# Designing a minibinder against a dioxygenase beta subunit

The target is the beta subunit of an aromatic-ring-hydroxylating dioxygenase from Alphaproteobacteria.

Target sequence: MLSENYLDRLRLEEFFAEYVACLDEVRLEDWPEFFTEDGTYGLWARENSEAGLPAPMFLCRNKRQMKDRVTSYREANIYPDHWNRHLVSATRVTRSDRNEISAQSNYLVVQTRLDGETFIYQAGRCADRFARDEGRLLLRERRIIYDTLAVRTLFVLPV

Starting minibinder, 90 residues: MRIEFRSFEELYREVLEILRENGFDPDEEKVRKQLERRLDDPDEDAQYVLQVVDESGGSMLFIFEFVPDFPGDGFVLLSVNDPEPELVIV

Predicted complex (target, then binder):
Amino acid sequence: MLSENYLDRLRLEEFFAEYVACLDEVRLEDWPEFFTEDGTYGLWARENSEAGLPAPMFLCRNKRQMKDRVTSYREANIYPDHWNRHLVSATRVTRSDRNEISAQSNYLVVQTRLDGETFIYQAGRCADRFARDEGRLLLRERRIIYDTLAVRTLFVLPV
Amino acid sequence: MRIEFRSFEELYREVLEILRENGFDPDEEKVRKQLERRLDDPDEDAQYVLQVVDESGGSMLFIFEFVPDFPGDGFVLLSVNDPEPELVIV
Repeated sequence: MLSENYLDRLRLEEFFAEYVACLDEVRLEDWPEFFTEDGTYGLWARENSEAGLPAPMFLCRNKRQMKDRVTSYREANIYPDHWNRHLVSATRVTRSDRNEISAQSNYLVVQTRLDGETFIYQAGRCADRFARDEGRLLLRERRIIYDTLAVRTLFVLPV
Repeated sequence: MRIEFRSFEELYREVLEILRENGFDPDEEKVRKQLERRLDDPDEDAQYVLQVVDESGGSMLFIFEFVPDFPGDGFVLLSVNDPEPELVIV
């Protein structure tokens, strides 16, 4: 017997399973489709967020801007010599009503590069708002607060 | 861009100068601590990301790396306000 809170947690876990698979399989053209048309995606540094200075490092204000981001990534001519593995955990439903679910989660991105080294690439937390849409969830807002101060420069053969 | 510095202090002074040239009134000690957190014991395989935000909500983004060389080590400013496209979507 499951409460509505438990059912919402299962729905979120199912959503994140597909979401991270999309990113890990580099299906970036599918990534914006996890959002509502007016959905937002933003990235904030933890140290600035804790100082009460809310400027994001990066913000998509709607799905069109997410699609533009994907295009920019593909056109940057980056040769990816690595595998990413997104891990989402400790998901808590913070608010739920018939139209929306709000949740917080922790995340890690583990990266493996051509030399075989595996390391933690990024870490942080997410604060998310989901719209309920015909039996599925779509992100209305994804707010990433990252802890990470450094990303590794790998020895690769890109141009 | 790629600007090399022979010391942390040279990089720090340049970051403050860039901020002021762009109309920021930086809290010097806060900026120093942010840089030290990243560059006090740097990994030569890493690019470090610093966003400086002022009270009006303006921001500037700096990307650095550390390039060891003989006889000394160099700090390198790679980017101002041009985020790396490789930032992972999460």

Every structure here, and every rise, fall or absence of change in binding, is a computational estimate rather than a measurement.

## Strand 2 and the loop leading into it

The first mutant carries V53->W. V53 sits on the binder's strand 2, where its small greasy side chain rests against N48, L53 and A55 of the target. If we introduce V53->W, what we will see is steady predicted binding, so the starting design remains the current lead. The tryptophan still touches N48 and A55 and swaps L53 for P54. A much larger side chain seems to fit here, but its extra surface brings no clear gain.

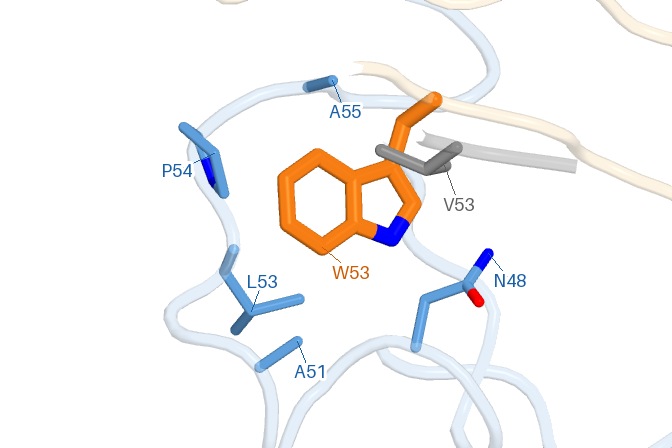
V53->W beside target residues N48, A51, L53, P54 and A55, with the old side chain in gray, the new one in orange and the target in blue. Throughout, dashed lines are the polar contacts of just the one model drawn; only those that persist from model to model count as bonds in the text.

The next mutant has Y48->L, also on strand 2. Y48 lies against the target's A150. Summary line: Y48->L and binding to the target. Predicted direction: steeply downward. The edit is dropped. The model no longer places the complex with confidence, so there are no new contacts to read. Leucine is greasy too, but it lacks tyrosine's aromatic ring and hydroxyl, and losing either could be the problem.

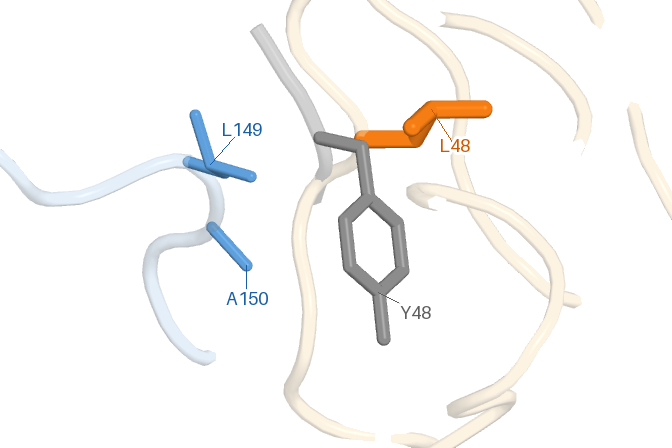
Y48->L laid onto the earlier design's pose, near target residues L149 and A150.

Now the loop just before that strand, with D45->Y + A46->V. D45 pairs with the target's T153 through backbone hydrogen bonds, while A46 makes only light contact with A150 to T153. With D45->Y + A46->V in place, predicted binding stays level, and the current lead is unchanged. Y45 keeps the backbone pairing, which doesn't depend on the side chain, and V46 now rests on A150. That small greasy contact doesn't produce a visible advantage.

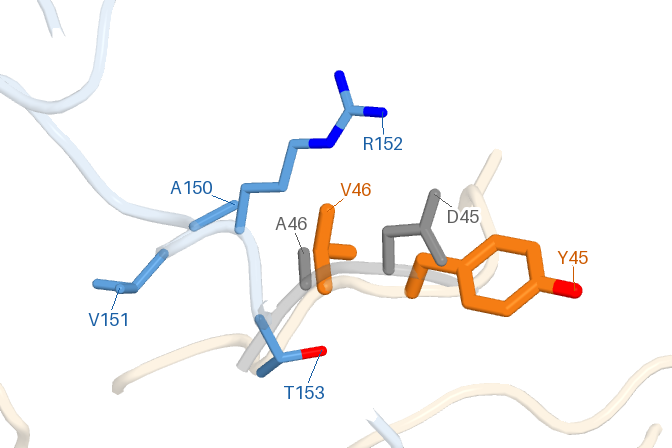
D45->Y + A46->V beside target residues A150, V151, R152 and T153.

Y48 comes up again in Y48->F + P85->A. The tyrosine still covers the target's A150; P85, near the binder's C-terminal end, has no steady contact with the target. If we introduce Y48->F + P85->A, what we will see is much looser predicted binding, and neither edit is kept. Again the pose is too uncertain to interpret. Phenylalanine keeps the ring and loses only the hydroxyl, so the hydroxyl may matter, though P85->A could share the blame.

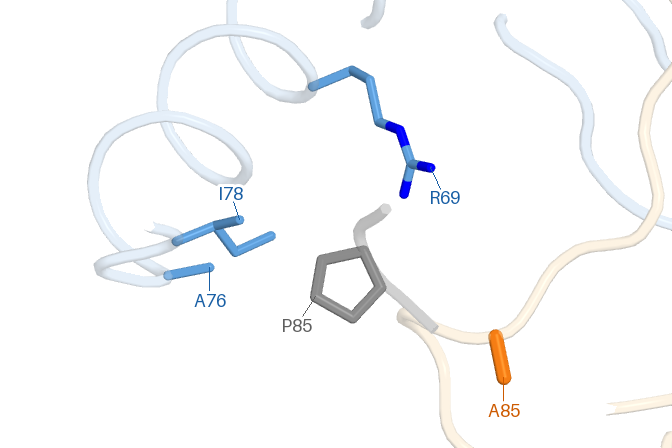
P85->A laid onto the earlier design's pose, near target residues R69, A76 and I78.

## Helix 2 and position 47

Three edits arrive together: Q34->R + Q47->Y + P83->S. On helix 2, Q34 touches and hydrogen-bonds to the target's E47. In the loop, Q47 pairs with V151 through the backbone and also hydrogen-bonds to T153. P83 has no steady contact. Summary line: Q34->R + Q47->Y + P83->S and binding to the target. Predicted direction: strongly upward.

This mutant becomes the current lead. R34 forms a salt bridge with E47 and a hydrogen bond to N48, while Y47 keeps the V151 pairing and covers R152 and L154. S83 still touches nothing steadily. The pose also shifts, bringing the binder's I63 onto L154 and costing V88 its earlier contacts. Opposite charges at E47 and a broad aromatic side chain at 47 are plausible contributors, but the trio can't be separated here.

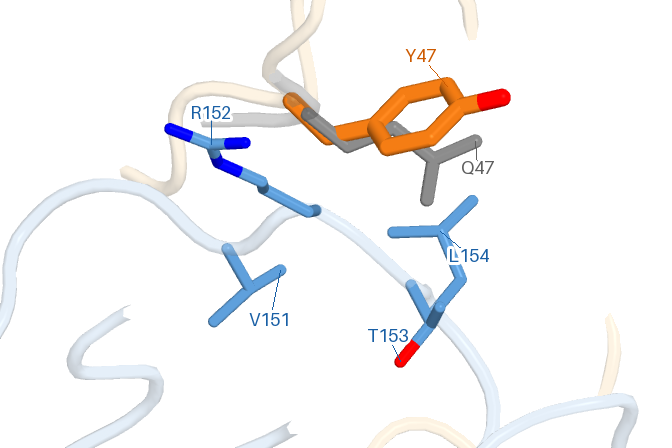
Q47->Y beside target residues V151, R152, T153 and L154.

The following mutant is R38->F + Q51->W. R38, on helix 2, forms a salt bridge with the target's E47 and lies against L149. Q51, on strand 2, hydrogen-bonds to N48 and to the backbone of P56, and touches M57. With R38->F + Q51->W in place, predicted binding falls dramatically, and the lead stands. No reliable pose remains. Both edits trade polar side chains for bulky aromatic ones, so lost polar contacts are a likely cause, but which edit does more harm is unknown.

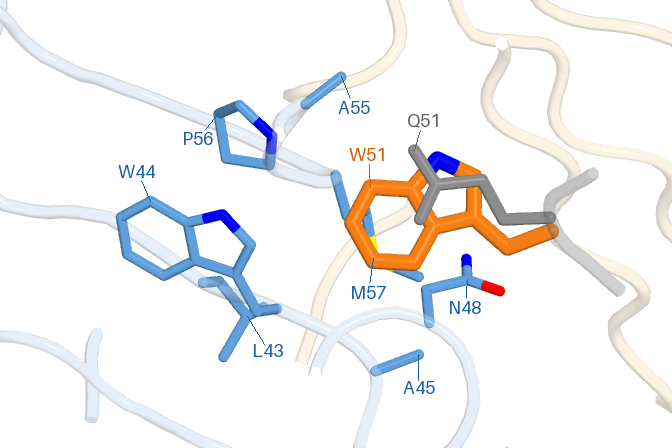
Q51->W near target residues L43, W44, A45, N48, A55, P56 and M57.

R34->M tests one of the newer residues alone. R34 has its salt bridge with the target's E47 and a hydrogen bond to N48. If we introduce R34->M, what we will see is steady predicted binding, so the lead keeps its arginine. M34 still lies against E47 but loses both polar links. The charge pair therefore looks helpful at most, not essential, and the reach of a long side chain may be enough.

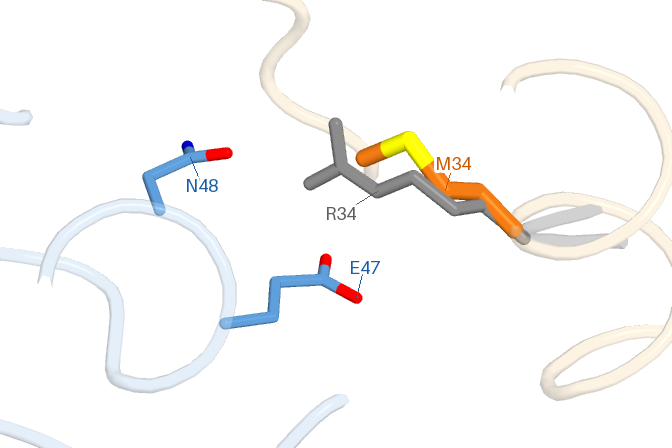
R34->M beside target residues E47 and N48.

## The C-terminal tail

R38->V + I89->D + V90->I reaches from helix 2 to the binder's last residues. R38 has its salt bridge with the target's E47 and its contact with L149; I89 lightly touches L43, L154 and V156; V90 rests on Q122 and Y146. Summary line: R38->V + I89->D + V90->I and binding to the target. Predicted direction: sharply downward. All three are discarded, with no trustworthy pose to examine. Valine can't form R38's salt bridge, and aspartate puts a charge beside greasy target residues; either could hurt.

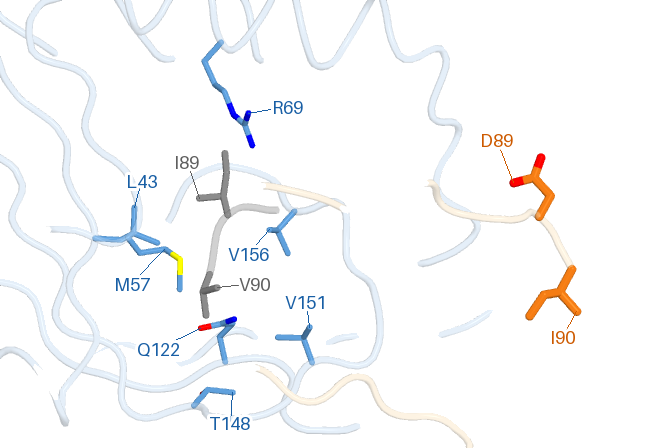
V90->I + I89->D laid onto the earlier design's pose, near target residues L43, M57, R69, Q122, T148, V151 and V156.

V90->L then changes the final residue alone, starting from the same contacts with the target's Q122 and Y146. With V90->L in place, predicted binding stays level, and the lead keeps valine. L90 still touches Y146, and its backbone now hydrogen-bonds to Q122. The slightly larger greasy side chain seems to be tolerated without adding much.

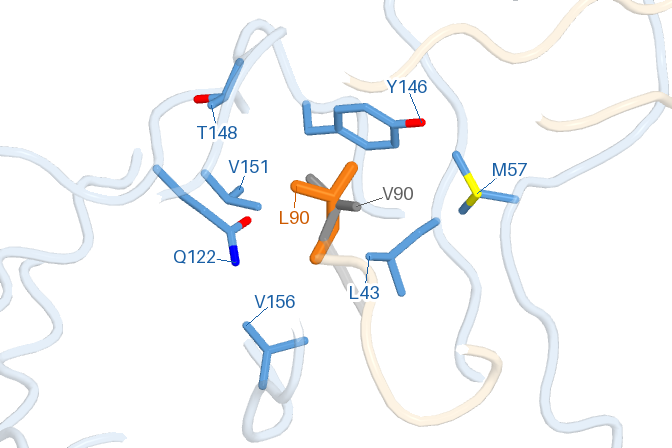
V90->L near target residues L43, M57, Q122, Y146, T148, V151 and V156.

The next pair is V53->A + L87->W. V53 lies against N48, L53 and A55 of the target, while L87, in the tail, only grazes L154 and V156. If we introduce V53->A + L87->W, what we will see is tighter predicted binding, and the pair joins the current lead. A53 retains only L53, whereas W87 settles on L154 and F155. The binder's E84 also gains a salt bridge with the target's R69. The large aromatic surface of W87 is a reasonable explanation, though the two edits were not tested apart.

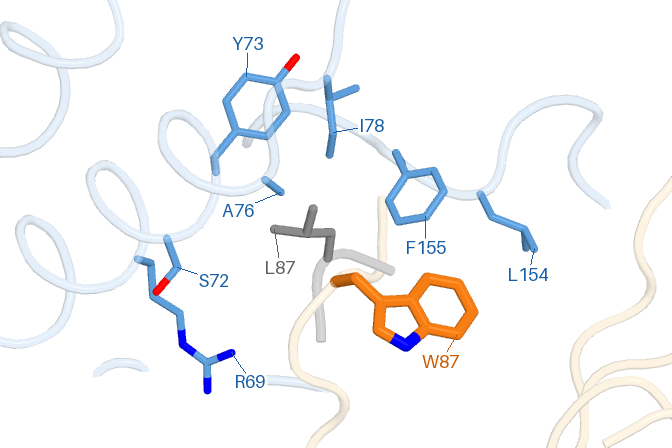
L87->W near target residues R69, S72, Y73, A76, I78, L154 and F155.

V90->S returns to the last residue, which in this lead lies loosely near several target residues, including Y41, Y146 and V156. Summary line: V90->S and binding to the target. Predicted direction: none. The lead is unchanged. S90 has no steady contact, and E84's salt bridge with R69 disappears as well. With only loose contacts to lose, a small polar residue at this end may cost little.

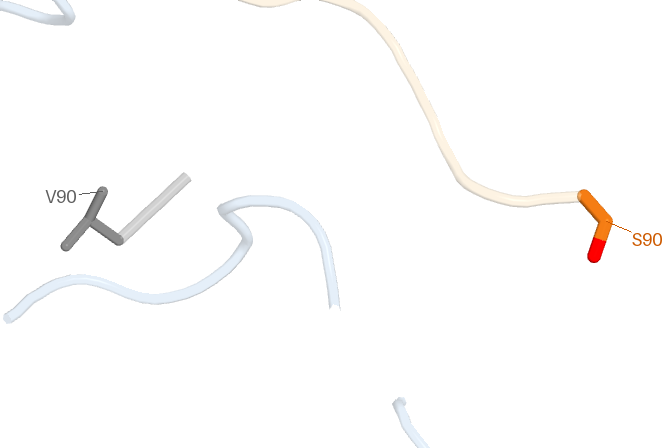
V90->S, with the old binder laid onto the new pose and no target residue close enough to be drawn.

D54->I + V88->L joins strand 2 to the tail. D54 brushes the target's L53 and P54, and V88 brushes F58 and L154. With D54->I + V88->L in place, predicted binding drops severely, so both edits are left behind. The complex can't be placed confidently. Such light starting contacts don't explain so large a loss, and the two edits can't be told apart.

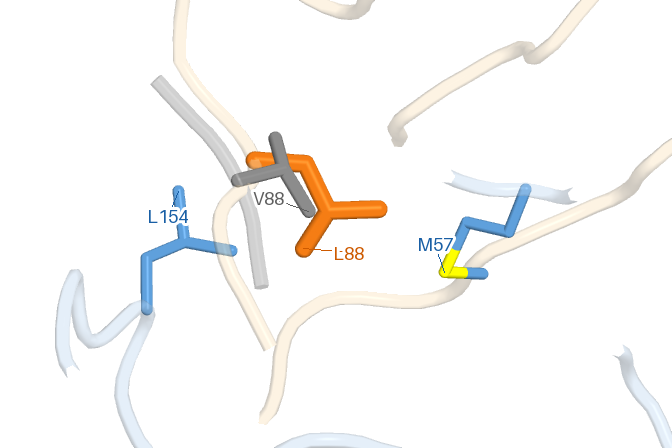
V88->L near target residues M57 and L154.

## Position 47 and its neighbors on helix 2 and strand 2

Y47->F + E55->L begins with Y47 paired to the target's V151 through the backbone and covering R152 and L154. E55 only brushes L53 and P54. If we introduce Y47->F + E55->L, what we will see is far looser predicted binding, and the lead stays put. F47 keeps the backbone pairing but loses its hold on R152 and L154, while L55 gains contact with L53. The pose shifts, and E84 loses its contacts with F58 and L59. The missing tyrosine hydroxyl may contribute, but E55->L clouds the verdict.

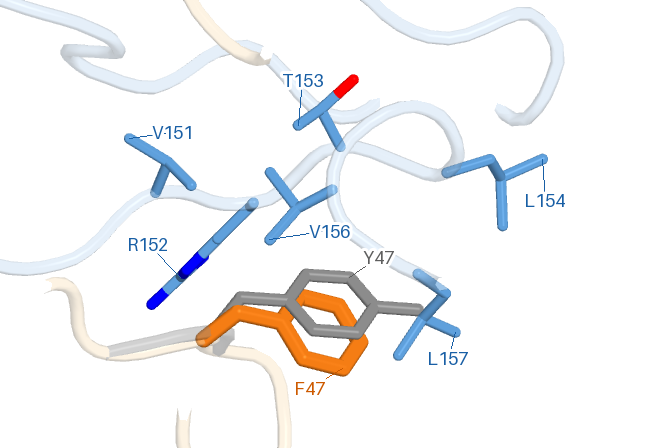
Y47->F near target residues V151, R152, T153, L154, V156 and L157.

R38->V + A53->Y pairs helix 2 with strand 2. R38 holds the target's E47 and L149, and A53 rests on L53. Summary line: R38->V + A53->Y and binding to the target. Predicted direction: steeply downward. Neither edit is kept, and no dependable pose is left. Losing the arginine's charge beside E47 is a likely factor; tyrosine's bulk at 53 may or may not add to it.

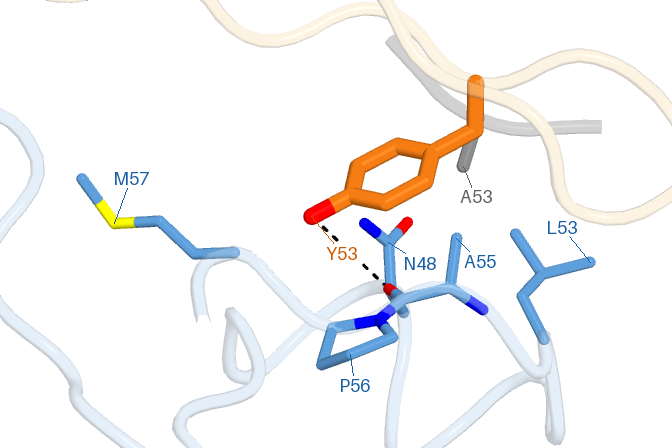
A53->Y near target residues N48, L53, A55, P56 and M57.

R37->H + I89->F changes the other helix 2 arginine and a tail residue. R37 forms a salt bridge with the target's E47 and lies against L149; I89 rests on V156. With R37->H + I89->F in place, predicted binding falls, by a clear but less drastic margin, and the lead holds. H37 only grazes E47 and L149, F89 only grazes L154 and V156, and E84 loses its target contacts. Histidine is shorter and less reliably charged than arginine, which may explain part of the loss.

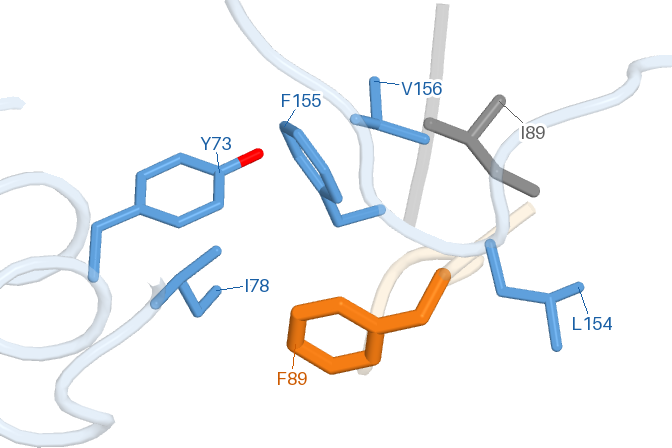
I89->F, with the old binder laid onto the new pose, near target residues Y73, I78, L154, F155 and V156.

Y47->G tests position 47 alone. Y47 still has its backbone pairing with the target's V151 and its side chain over R152 and L154. If we introduce Y47->G, what we will see is much looser predicted binding, so the tyrosine stays. The pose is no longer confident. Glycine has no side chain to cover R152 and L154, and it makes the loop more flexible; either could account for the loss.

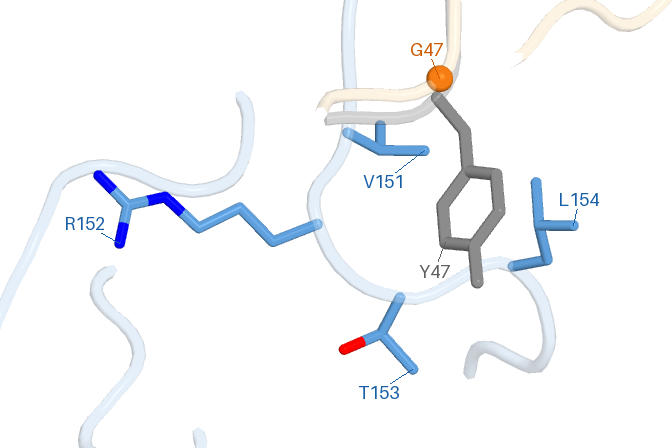
Y47->G laid onto the earlier design's pose, near target residues V151, R152, T153 and L154.

Q51->N, on strand 2, shortens a side chain without changing its chemical character. Q51 hydrogen-bonds to the target's N48 through both backbone and side chain, reaches the backbone of P56, and touches M57. Summary line: Q51->N and binding to the target. Predicted direction: upward. This mutant becomes the current lead. N51 keeps both links to N48 and the contact with M57. It gives up P56, whose backbone is now hydrogen-bonded by the binder's S59, and E84 loses its contacts with F58 and L59. A shorter amide may simply fit better here.

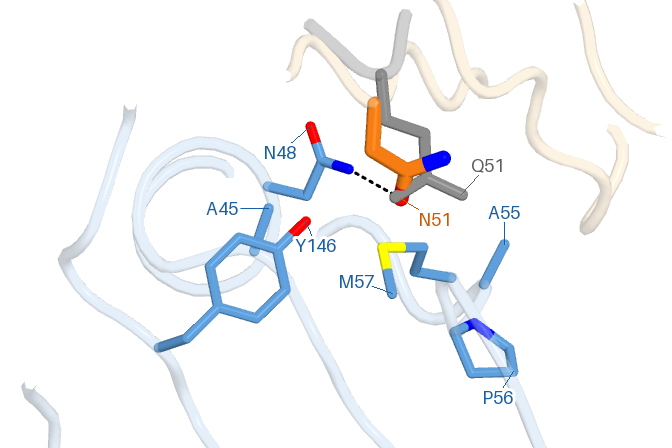
Q51->N near target residues A45, N48, A55, P56, M57 and Y146.

This last mutant is the best overall, with predicted binding far stronger than the starting design's. It carries Q34->R, Q47->Y, Q51->N, V53->A, P83->S and L87->W.

Final design: MRIEFRSFEELYREVLEILRENGFDPDEEKVRKRLERRLDDPDEDAYYVLNVADESGGSMLFIFEFVPDFPGDGFVLLSVNDSEPEWVIV

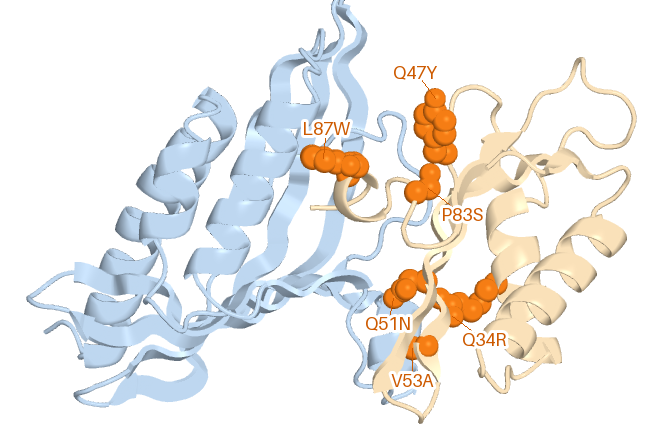
The whole final complex, with the target in pale blue, the binder in pale orange and the side chains that differ from the start as orange spheres.

## What this target wants from a binder

The predictions favor positive charge on helix 2, facing the target's E47. R37 and R38 both pair with it and touch L149. Every mutant that replaces either one is predicted to bind worse, though always alongside other edits. Position 34 is more forgiving: arginine and methionine come out level.

At 47, they favor a tyrosine over R152 and L154. Glycine alone is predicted to be very costly, and phenylalanine fares badly in company. Y48, against A150, is also best left alone: leucine by itself is predicted to do great damage.

At 51, a short amide that can hydrogen-bond to N48 is favored; tryptophan does poorly, though only alongside the loss of R38. Position 53 accepts different sizes, and alanine's own contribution is unproven.

In the tail, a broad aromatic residue at 87 is promising, but it was only tested together with V53->A. Position 90 tolerates leucine or serine, so it is a poor place to look for large gains. I89 is safer kept greasy and no larger, since aspartate and phenylalanine both appear in weaker mutants, again with other edits.

Above all, the predictions favor keeping the arginines near E47 and the two neighboring tyrosines, and making changes around them.